Substitutions in an antibody Fv against a Suillus luteus WD40 repeat protein

Target, a WD40 repeat domain-containing protein from Suillus luteus UH-Slu-Lm8-n1 (possibly one domain of it): MSQLIPSTTPIRTFEDREGKVMTVAIFPNRPRMVTGSDDKTLRLWDLETGVVLKKMEGHCSEVWALAVSRDGRMIASGDFDGQFIAWHGETGESLIT

Starting Fv, with heavy and light chains each numbered sequentially: VH: QVQLVQSGAEVKKPGASVKVSCKASGFTSSKDLIHWVRQAPGQRLEWMGWILPYYDMEIYDAKFQGRVTITRDTSASTAYMELSSLRSEDTAVYYCARSTVIFTSLDVWGQGTLVTVSS VL: DIVMTQSPDSLAVSLGERATINCKSSQSLSGSGSQKKVLAWYQQKPGQPPKLLIYWLSTRASGVPDRFSGSGSGTDFTLTISSLQAEDVAVYYCKQGTVYTTFGGGTKVEIK

Structure prediction before any mutation:
Amino acid sequence: MSQLIPSTTPIRTFEDREGKVMTVAIFPNRPRMVTGSDDKTLRLWDLETGVVLKKMEGHCSEVWALAVSRDGRMIASGDFDGQFIAWHGETGESLIT
Amino acid sequence: QVQLVQSGAEVKKPGASVKVSCKASGFTSSKDLIHWVRQAPGQRLEWMGWILPYYDMEIYDAKFQGRVTITRDTSASTAYMELSSLRSEDTAVYYCARSTVIFTSLDVWGQGTLVTVSS
Amino acid sequence: DIVMTQSPDSLAVSLGERATINCKSSQSLSGSGSQKKVLAWYQQKPGQPPKLLIYWLSTRASGVPDRFSGSGSGTDFTLTISSLQAEDVAVYYCKQGTVYTTFGGGTKVEIK
């Protein structure tokens, strides 16, 4: 059996992969994204390094809705229980619950 | 009980801008969001965006991105919606409405502001 | 973007009869095992702002009569007026969202 060369290999391995990613938002003007997961968490990612900068906890249900403000300073997330959380875009720390 | 009171009707020419105010009275908190929703005559409700005034965070529907600016004056408990480059299709009643981070339905509505755009 | 499609566009119902309004979302509003707490219904009478009628799929807002009920699952949702009254003549809107919000196109309810 011949060994196949992988047709795609991730440039970076994301270090903290739990649950299914349900939604994603890309930050404006910087290589950063935030993901929402069915494990009830968000993850803030540095896209240049592939590192999880922050695992963001507080939701009580799957995170299905996500937005980043136009200036990248804040993140808003929503879950299927109708809970809304706002977060700092730089640190991923919760602003309100 | 929270009430939302909006500024009066406006008549504008195409190409102008309009700024509608929405003043909150009663108990308000850092968890309040103010939404803007418009309704052209005989048409459906159209969500434009919201502001979380305490944190000055705003999110817009893609349709309005680039023409709408939602701002606030926390000392006056007032949110503003400014719509630029007005067209006749922007003729509508503009509502503000409140939700909170723990209750995301729009439970309090302003009385509406008619904006008429005509040449 | 989630699209909310209401049917019918208008509905004529005799006083005391049942009115049924449907709303369909372009994607499921349910999480695994969760209630659909992101769906709401609004009533708008002529010349007035909308009023919250039903939130969290099926919970009546304060002061809303028992004849109003909400139900549904997945992508299909229903507002029911079990016994139509004269004061129920209005346009009814479904709405989804927590961060981004989408309204249905509305259903006008009239007395036959």
């Amino acid at each position: 059996m011949s060994q196949l060369i992988p047709s795609t290999t991730p440039i970076r391995t994301f270090e903290d992969r739990e649950g299914k990613v349900m939604t994603v938002a890309i930050f404006p003007n910087r290589p950063r994204m935030v993901t929402g997961s069915d494990d009830k968490t968000l993850r803030l990612w540095d896209l240049e390094t592939g590192v999880v900068l922050k695992k963001m906890e507080g939701h009580c249900s799957e995170v299905w809705a996500l937005a980043v403000s136009r200036d990248g300073r804040m993140i808003a997330s929503g879950d299927f229980d109708g809970q809304f959380i706002a977060w700092h875009g730089e640190t991923g720390e919760s602003l309100i619950t | 009980q929270v009430q939302l009171v909006q500024s009066g009707a406006e008549v504008k020419k195409p190409g102008a801008s309009v700024k509608v105010s929405c003043k909150a009275s009663g108990f308000t908190s850092s968890k309040d969001l103010i939404h803007w929703v418009r309704q052209a005559p005989g048409q459906r409700l159209e969500w434009m965006g919201w502001i979380l005034p305490y944190y000055d965070m705003e999110i817009y529907d893609a349709k309005f991105q680039g023409r709408v600016t939602i701002t606030r004056d926390t000392s006056a408990s007032t949110a503003y919606m400014e719509l630029s480059s007005l067209r006749s299709e922007d003729t509508a009643v503009y509502y503000c409405a409140r939700s909170t981070v723990i209750f995301t339905s729009l439970d309090v509505w302003g009385q509406g502001t008619l904006v008429t755009v005509s040449s | 973007d989630i699209v909310m499609t209401q049917s019918p566009d208008s509905l004529a119902v005799s006083l005391g009869e049942r009115a049924t309004i449907n709303c369909k979302s372009s994607q499921s509003l349910s999480g695994s095992g969760s209630q659909k707490k992101v769906l709401a219904w609004y009533q708008q009478k002529p010349g007035q702002p909308p009023k919250l009628l039903i939130y969290w799929l099926s919970t009546r807002a304060s002061g809303v009569p028992d004849r109003f009920s909400g139900s549904g699952s997945g992508t299909d949702f229903t507002l029911t007026i079990s016994s139509l009254q004269a004061e129920d003549v209005a346009v009814y809107y479904c709405k989804q969202g927590t961060v981004y919000t989408t309204f249905g196109g509305g259903t006008k309810v009239e007395i036959k």

Every structure and binding outcome here is predicted by computation, not measured.

Trial 1. The substitutions are heavy L to G at position 52, D to Y at 56 and I to F at 102, with light G to Y at 31. Heavy L52 rests against target I96; the others make little or no contact. Predicted binding is far worse than that of the baseline, the starting design. No reliable pose emerges, so contacts cannot explain the loss.

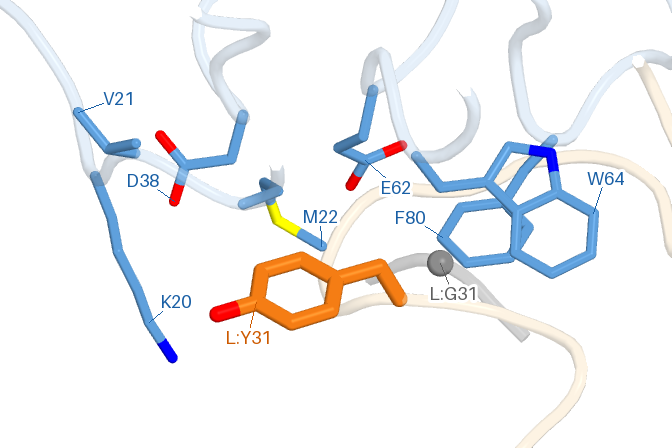
Light G to Y at 31, overlaid on the earlier pose near target E62, W64 and F80, with the old residue gray, the new orange and the target blue. Only one of the repeated predictions is pictured each time, with dashes for its possible hydrogen bonds; a bond that most other predictions lack is treated as absent in the text.

Trial 2. Heavy T to S at position 104 joins light S to F at 32 and S to N at 34. Heavy T104 grazes target G82 and F84. Light S32 hydrogen-bonds through its backbone to target E62, and light S34 bonds to target S61. This variant is predicted to bind far more weakly than the baseline. Its placement is uncertain, though phenylalanine may be too bulky for this polar contact.

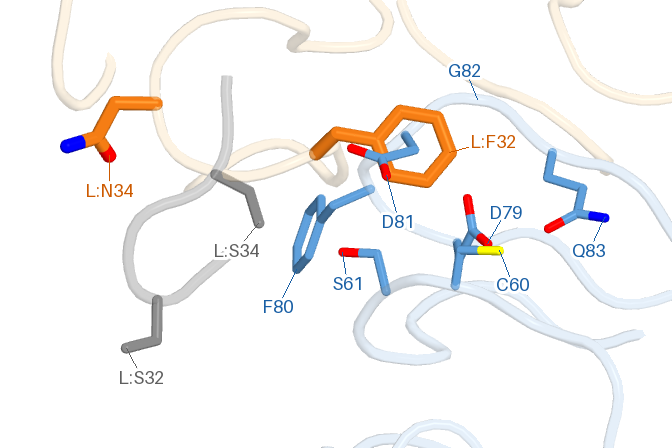
Light S to F at 32 and S to N at 34, overlaid on the earlier pose near target S61, F80 and D81.

Trial 3. The light chain takes G to L at position 31, S to Y at 34 and V to F at 38. G31 brushes target E62 and F80, S34 bonds to target S61, and V38 lies against target W64 and F80. The substitutions make the modelled binder far less sticky. There is no dependable pose; enlarging all three residues plausibly crowds CDR-L1.

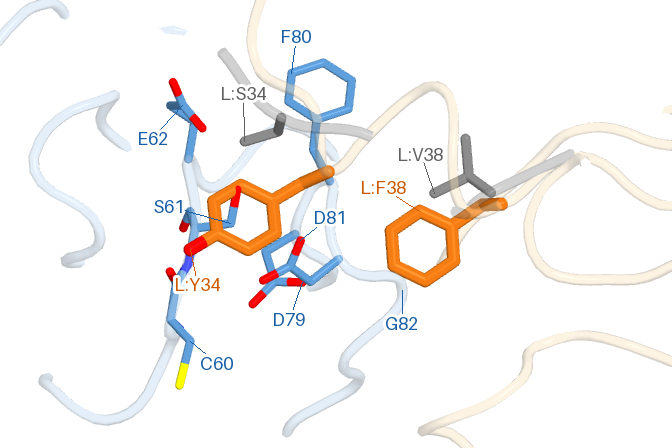
Light S to Y at 34 and V to F at 38, overlaid on the earlier pose near target S61, E62 and F80.

Trial 4. Heavy Y to V at position 55 accompanies light T to W at 98, V to A at 99 and Y to L at 100. Heavy Y55 covers target M74, L95 and I96 and bonds to the L95 backbone. Light T98 meets target G82, V99 meets target A65, A76, S77 and F84, and Y100 meets target A67. The predicted interface is far worse than the baseline's. No pose is trustworthy, but shrinking three contact residues probably sacrifices hydrophobic packing.

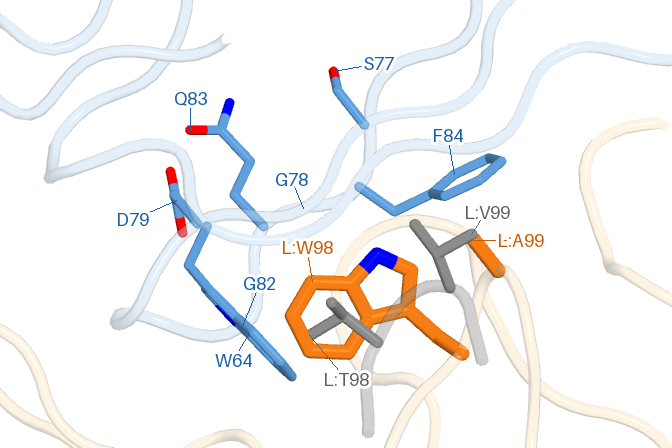
Light T to W at 98 and V to A at 99, with target W64, S77, G82 and F84.

Trial 5. The substitutions are heavy E to F at position 58 and I to F at 59, with light K to R at 37. Heavy E58 skims target S69, and heavy I59 contacts target A67. Light K37 touches target D81 and shares a backbone hydrogen bond with target F80. The computed call: far worse. The phenylalanines keep the old contacts, but light R37 only grazes F80, heavy M57 leaves target S69, and light Y100 leaves A67. The added rings may displace their neighbours.

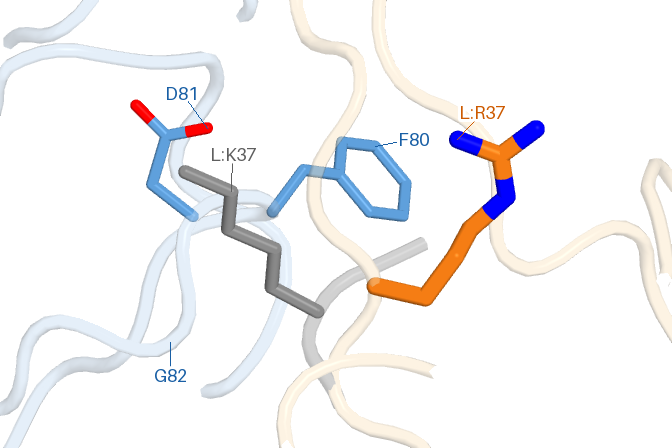
Light K to R at 37, with target F80, D81 and G82.

Trial 6. Heavy L to P at position 33 and Y to G at 55 come with light G to N at 31 and S to K at 32. Heavy L33 contacts target F84, heavy Y55 covers target M74, L95 and I96, and the light pair sits by target E62. The takeaway: predicted binding deteriorates sharply. Without a settled pose, lost hydrophobic contact is only a possible cause.

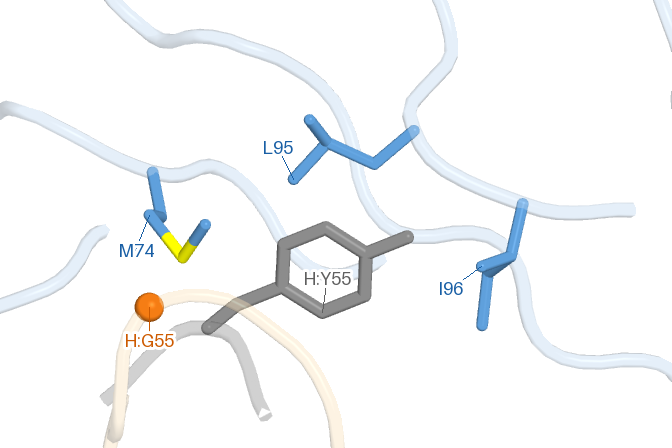
Heavy Y to G at 55, with target M74, L95 and I96.

Trial 7. The light chain takes S to Y at position 30, G to Y at 31, K to N at 37 and V to Q at 38. All four original residues touch target F80, the first two faintly. Binding is expected to be far worse than the baseline's. The pose is unresolved; polar glutamine may suit target W64 and F80 less well than valine.

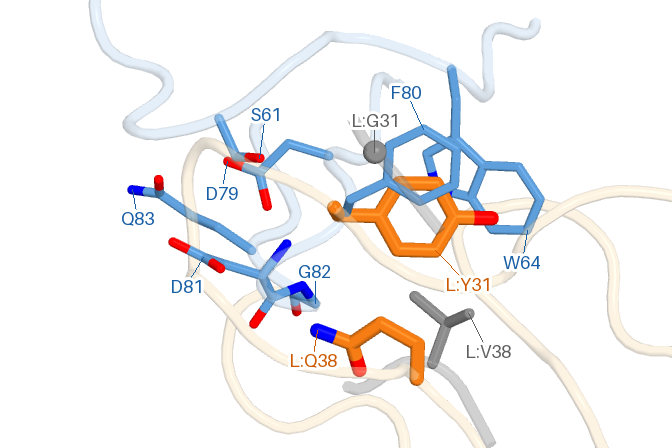
Light G to Y at 31 and V to Q at 38, overlaid on the earlier pose near target W64 and F80.

Trial 8. Heavy Y to I at position 55 joins light G to V at 31, T to N at 98 and Y to W at 100. On the target, the old residues respectively meet the M74, L95 and I96 patch; E62 and F80, lightly; G82; and A67. This binder is predicted to bind far more weakly than the baseline. Light V31 presses on E62 and F80, while light N98 and W100 bond to the backbones of target D79 and L66. However, heavy I55 keeps only M74, and light S32 and K37 lose their backbone bonds. These losses apparently outweigh the gains.

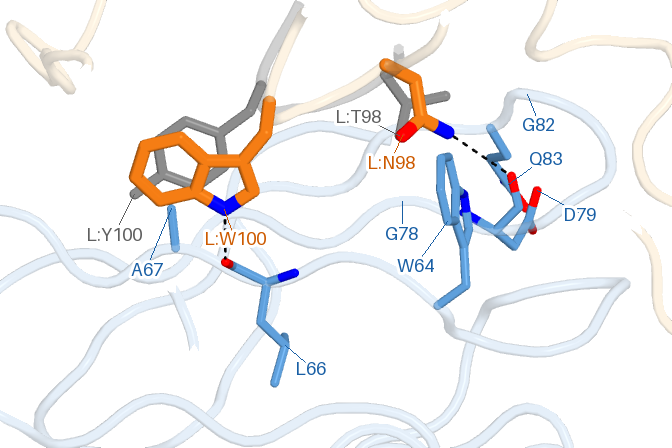
Light T to N at 98 and Y to W at 100, with target L66, A67, G78 and D79.

Trial 9. The light substitutions are G to V at position 31, K to L at 37 and T to N at 98. G31 skims target E62 and F80, K37 holds target F80 and D81, and T98 contacts target G82. The change leaves the modelled binder far less sticky. No credible pose explains why, but heavy Y55 is retained, so light-chain changes alone suffice.

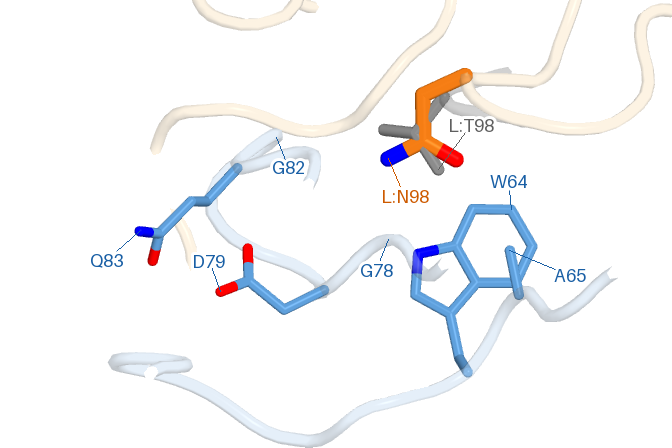
Light T to N at 98, with target W64, G78, D79 and G82.

Trial 10. Heavy M to F at position 57 and E to D at 58 accompany light K to R at 37. Heavy M57 lies across target S69, M74, I75 and A76, heavy E58 brushes S69, and light K37 holds target F80 and D81. The predicted interface is better, and this variant becomes the baseline. Heavy F57 keeps the same partners, heavy D58 has no stable contact, and light R37 keeps only D81 in this model. A rigid ring may fit this strand surface better than flexible methionine, though no substitution is isolated.

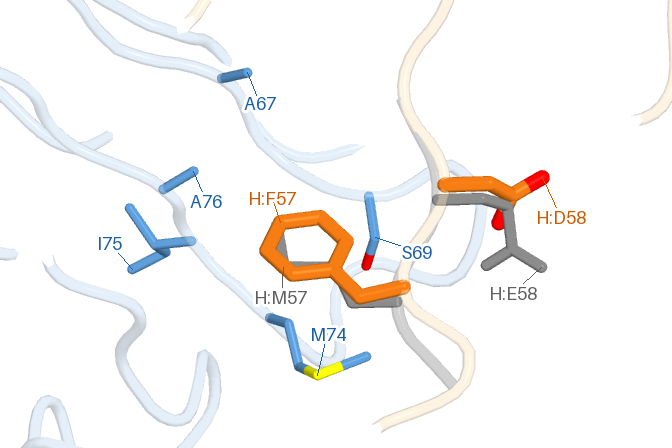
Heavy M to F at 57 and E to D at 58, with target S69, M74, I75 and A76.

Trial 11. The substitutions are heavy F to L at position 57 and T to N at 104, with light T to V at 98 and T to F at 101. Heavy F57 covers target S69 and M74 through A76, heavy T104 grazes target G82 and F84, light T98 contacts G82, and light T101 has no steady partner. The computed call: worse. Light V98 adds target G78 and F84, but heavy L57 loses I75 and A76, and heavy L52 replaces heavy L33 against F84. Reduced coverage by leucine at 57 is a plausible cause.

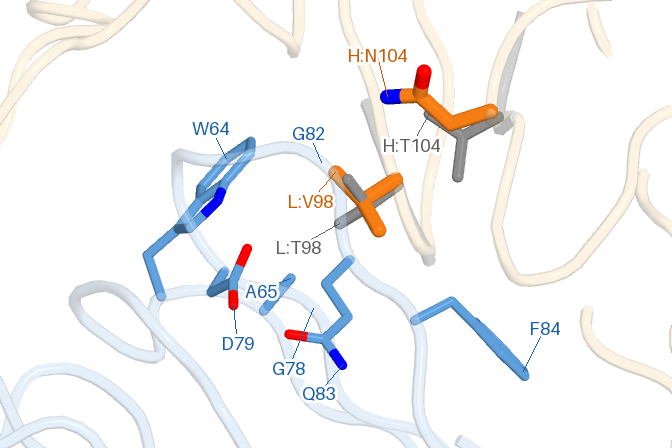
Light T to V at 98 and heavy T to N at 104, with target G78, G82 and F84.

Trial 12. Heavy W to E at position 50 and Y to H at 55 join light S to G at 30. Heavy W50 rests on target A76 and F84, heavy Y55 covers target M74, L95 and I96, and light S30 brushes target F80. The takeaway: predicted binding falls steeply. The complex has no reliable pose, but a charge replacing tryptophan on a nonpolar surface is probably costly.

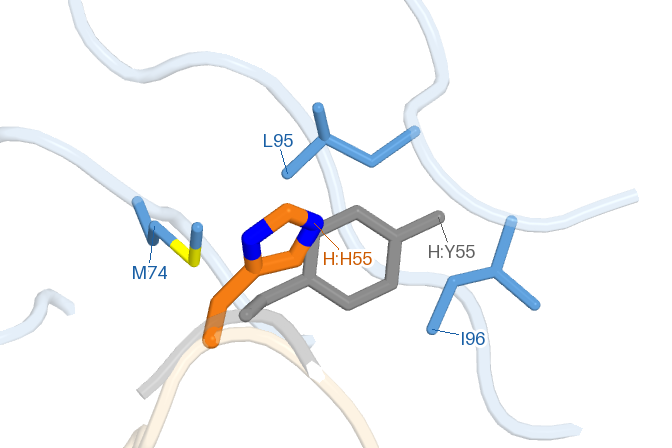
Heavy Y to H at 55, with target M74, L95 and I96.

Trial 13. Heavy K to G at position 31 and F to R at 103 come with light T to F at 101. Only heavy K31 has a steady target contact, with I96. Predicted binding is better than the baseline's, and all three substitutions carry forward. None of the new residues consistently touches the target, yet light T98 gains packing against target W64 and G78 and a hydrogen bond to W64. The benefit may be indirect, through loop positioning.

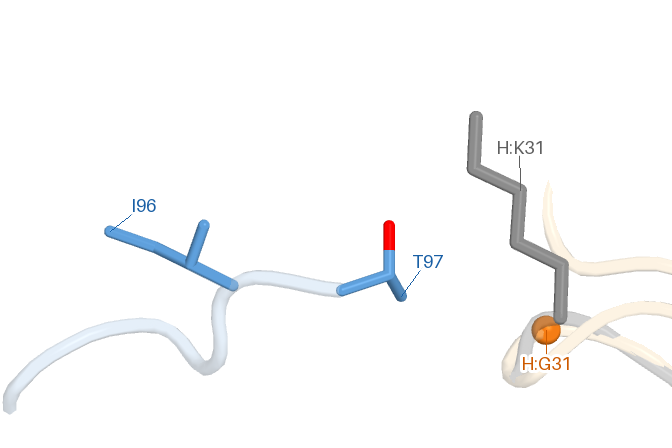
Heavy K to G at 31, with target I96 and T97.

Trial 14. Heavy Y to N at position 54 accompanies light Q to T at 35 and T to V at 98. Heavy Y54 has no stable contact, light Q35 skims target F80 and D81, and light T98 engages target W64, G78 and G82. This variant is predicted to bind about as strongly as the baseline, which stays unchanged. Light V98 trades the W64 hydrogen bond for contact with target F84, and heavy V101 reaches target T97. The changes may roughly cancel.

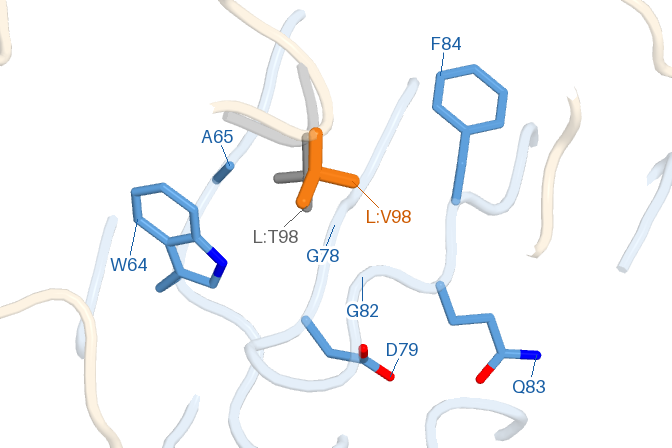
Light T to V at 98, with target W64, G78, G82 and F84.

Trial 15. The substitutions are heavy W to F at position 50 and D to E at 58, with light L to R at 29 and S to T at 32. Heavy W50 contacts target A76 and F84, and heavy D58 now forms a salt bridge with target R70. Light L29 touches target W64, and light S32 bonds to target E62. The modelled binder becomes far less sticky. The salt bridge survives, but heavy F50 loses A76, light R29 moves to target F80, and light V38 leaves W64. Backbone bonds to F80 and F84 disappear. New hydrogen bonds to target E62 and D81 seem unable to compensate.

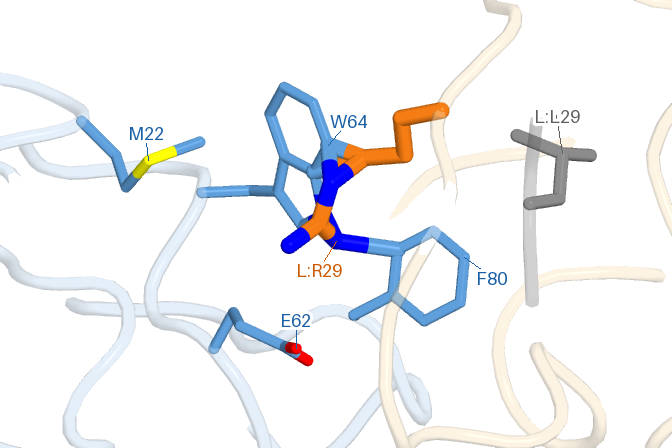
Light L to R at 29, with the old binder overlaid on the new pose near target E62, W64 and F80.

Trial 16. Heavy S to E at position 30 and L to F at 106 join light K to A at 36 and T to V at 98. Neither heavy residue has a steady contact, light K36 grazes target F80, and light T98 engages target W64, G78 and G82. The predicted interface is better than the baseline's, and all four substitutions are kept. Light V98 again swaps its hydrogen bond for contact with target F84, while heavy E30 brushes target L95 and I96. Valine also appears in trials 11 and 14 without a gain, so its companions may matter; the contacts do not settle how.

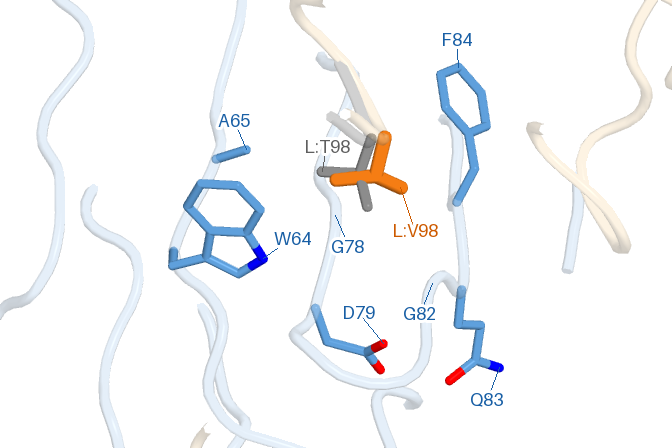
Light T to V at 98, beside target W64, G78, G82 and F84.

The best design combines the substitutions of trials 10, 13 and 16. It has a confidently modelled interface and is predicted to bind far better than the start.

Final design: VH: QVQLVQSGAEVKKPGASVKVSCKASGFTSEGDLIHWVRQAPGQRLEWMGWILPYYDFDIYDAKFQGRVTITRDTSASTAYMELSSLRSEDTAVYYCARSTVIRTSFDVWGQGTLVTVSS VL: DIVMTQSPDSLAVSLGERATINCKSSQSLSGSGSQARVLAWYQQKPGQPPKLLIYWLSTRASGVPDRFSGSGSGTDFTLTISSLQAEDVAVYYCKQGVVYFTFGGGTKVEIK

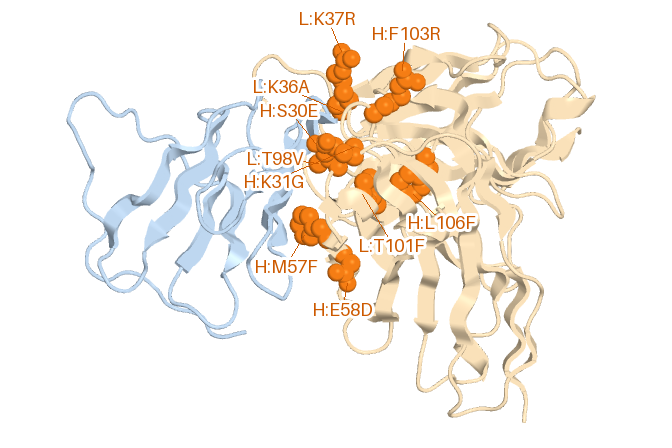
The whole final complex, with the target pale blue, the binder pale orange and side chains that differ from the start as orange spheres.

The predictions favor hydrophobic coverage of this target's strands. That means aromatics at heavy W50, Y55 and F57 over target M74 through A76, F84 and neighbouring L95 and I96, supported by aliphatic heavy L33, L52, I59 and V101. Compact light I2, V38, V98 and V99 cover the surface from target W64 to F84, with threonine also acceptable at 98, and light Y100 covers target A67. The favored polar contacts are backbone bonds from heavy V101, light S32 and light R37 to target F84, E62 and F80 respectively, plus an acidic heavy 58 facing target R70.

The predictions disfavor variants that shrink those heavy-chain aromatics, enlarge light G31, S32, S34 or V38, or gain new hydrogen bonds at the expense of established packing and backbone pairing. Because every trial changes several residues, these preferences remain inferences from combinations.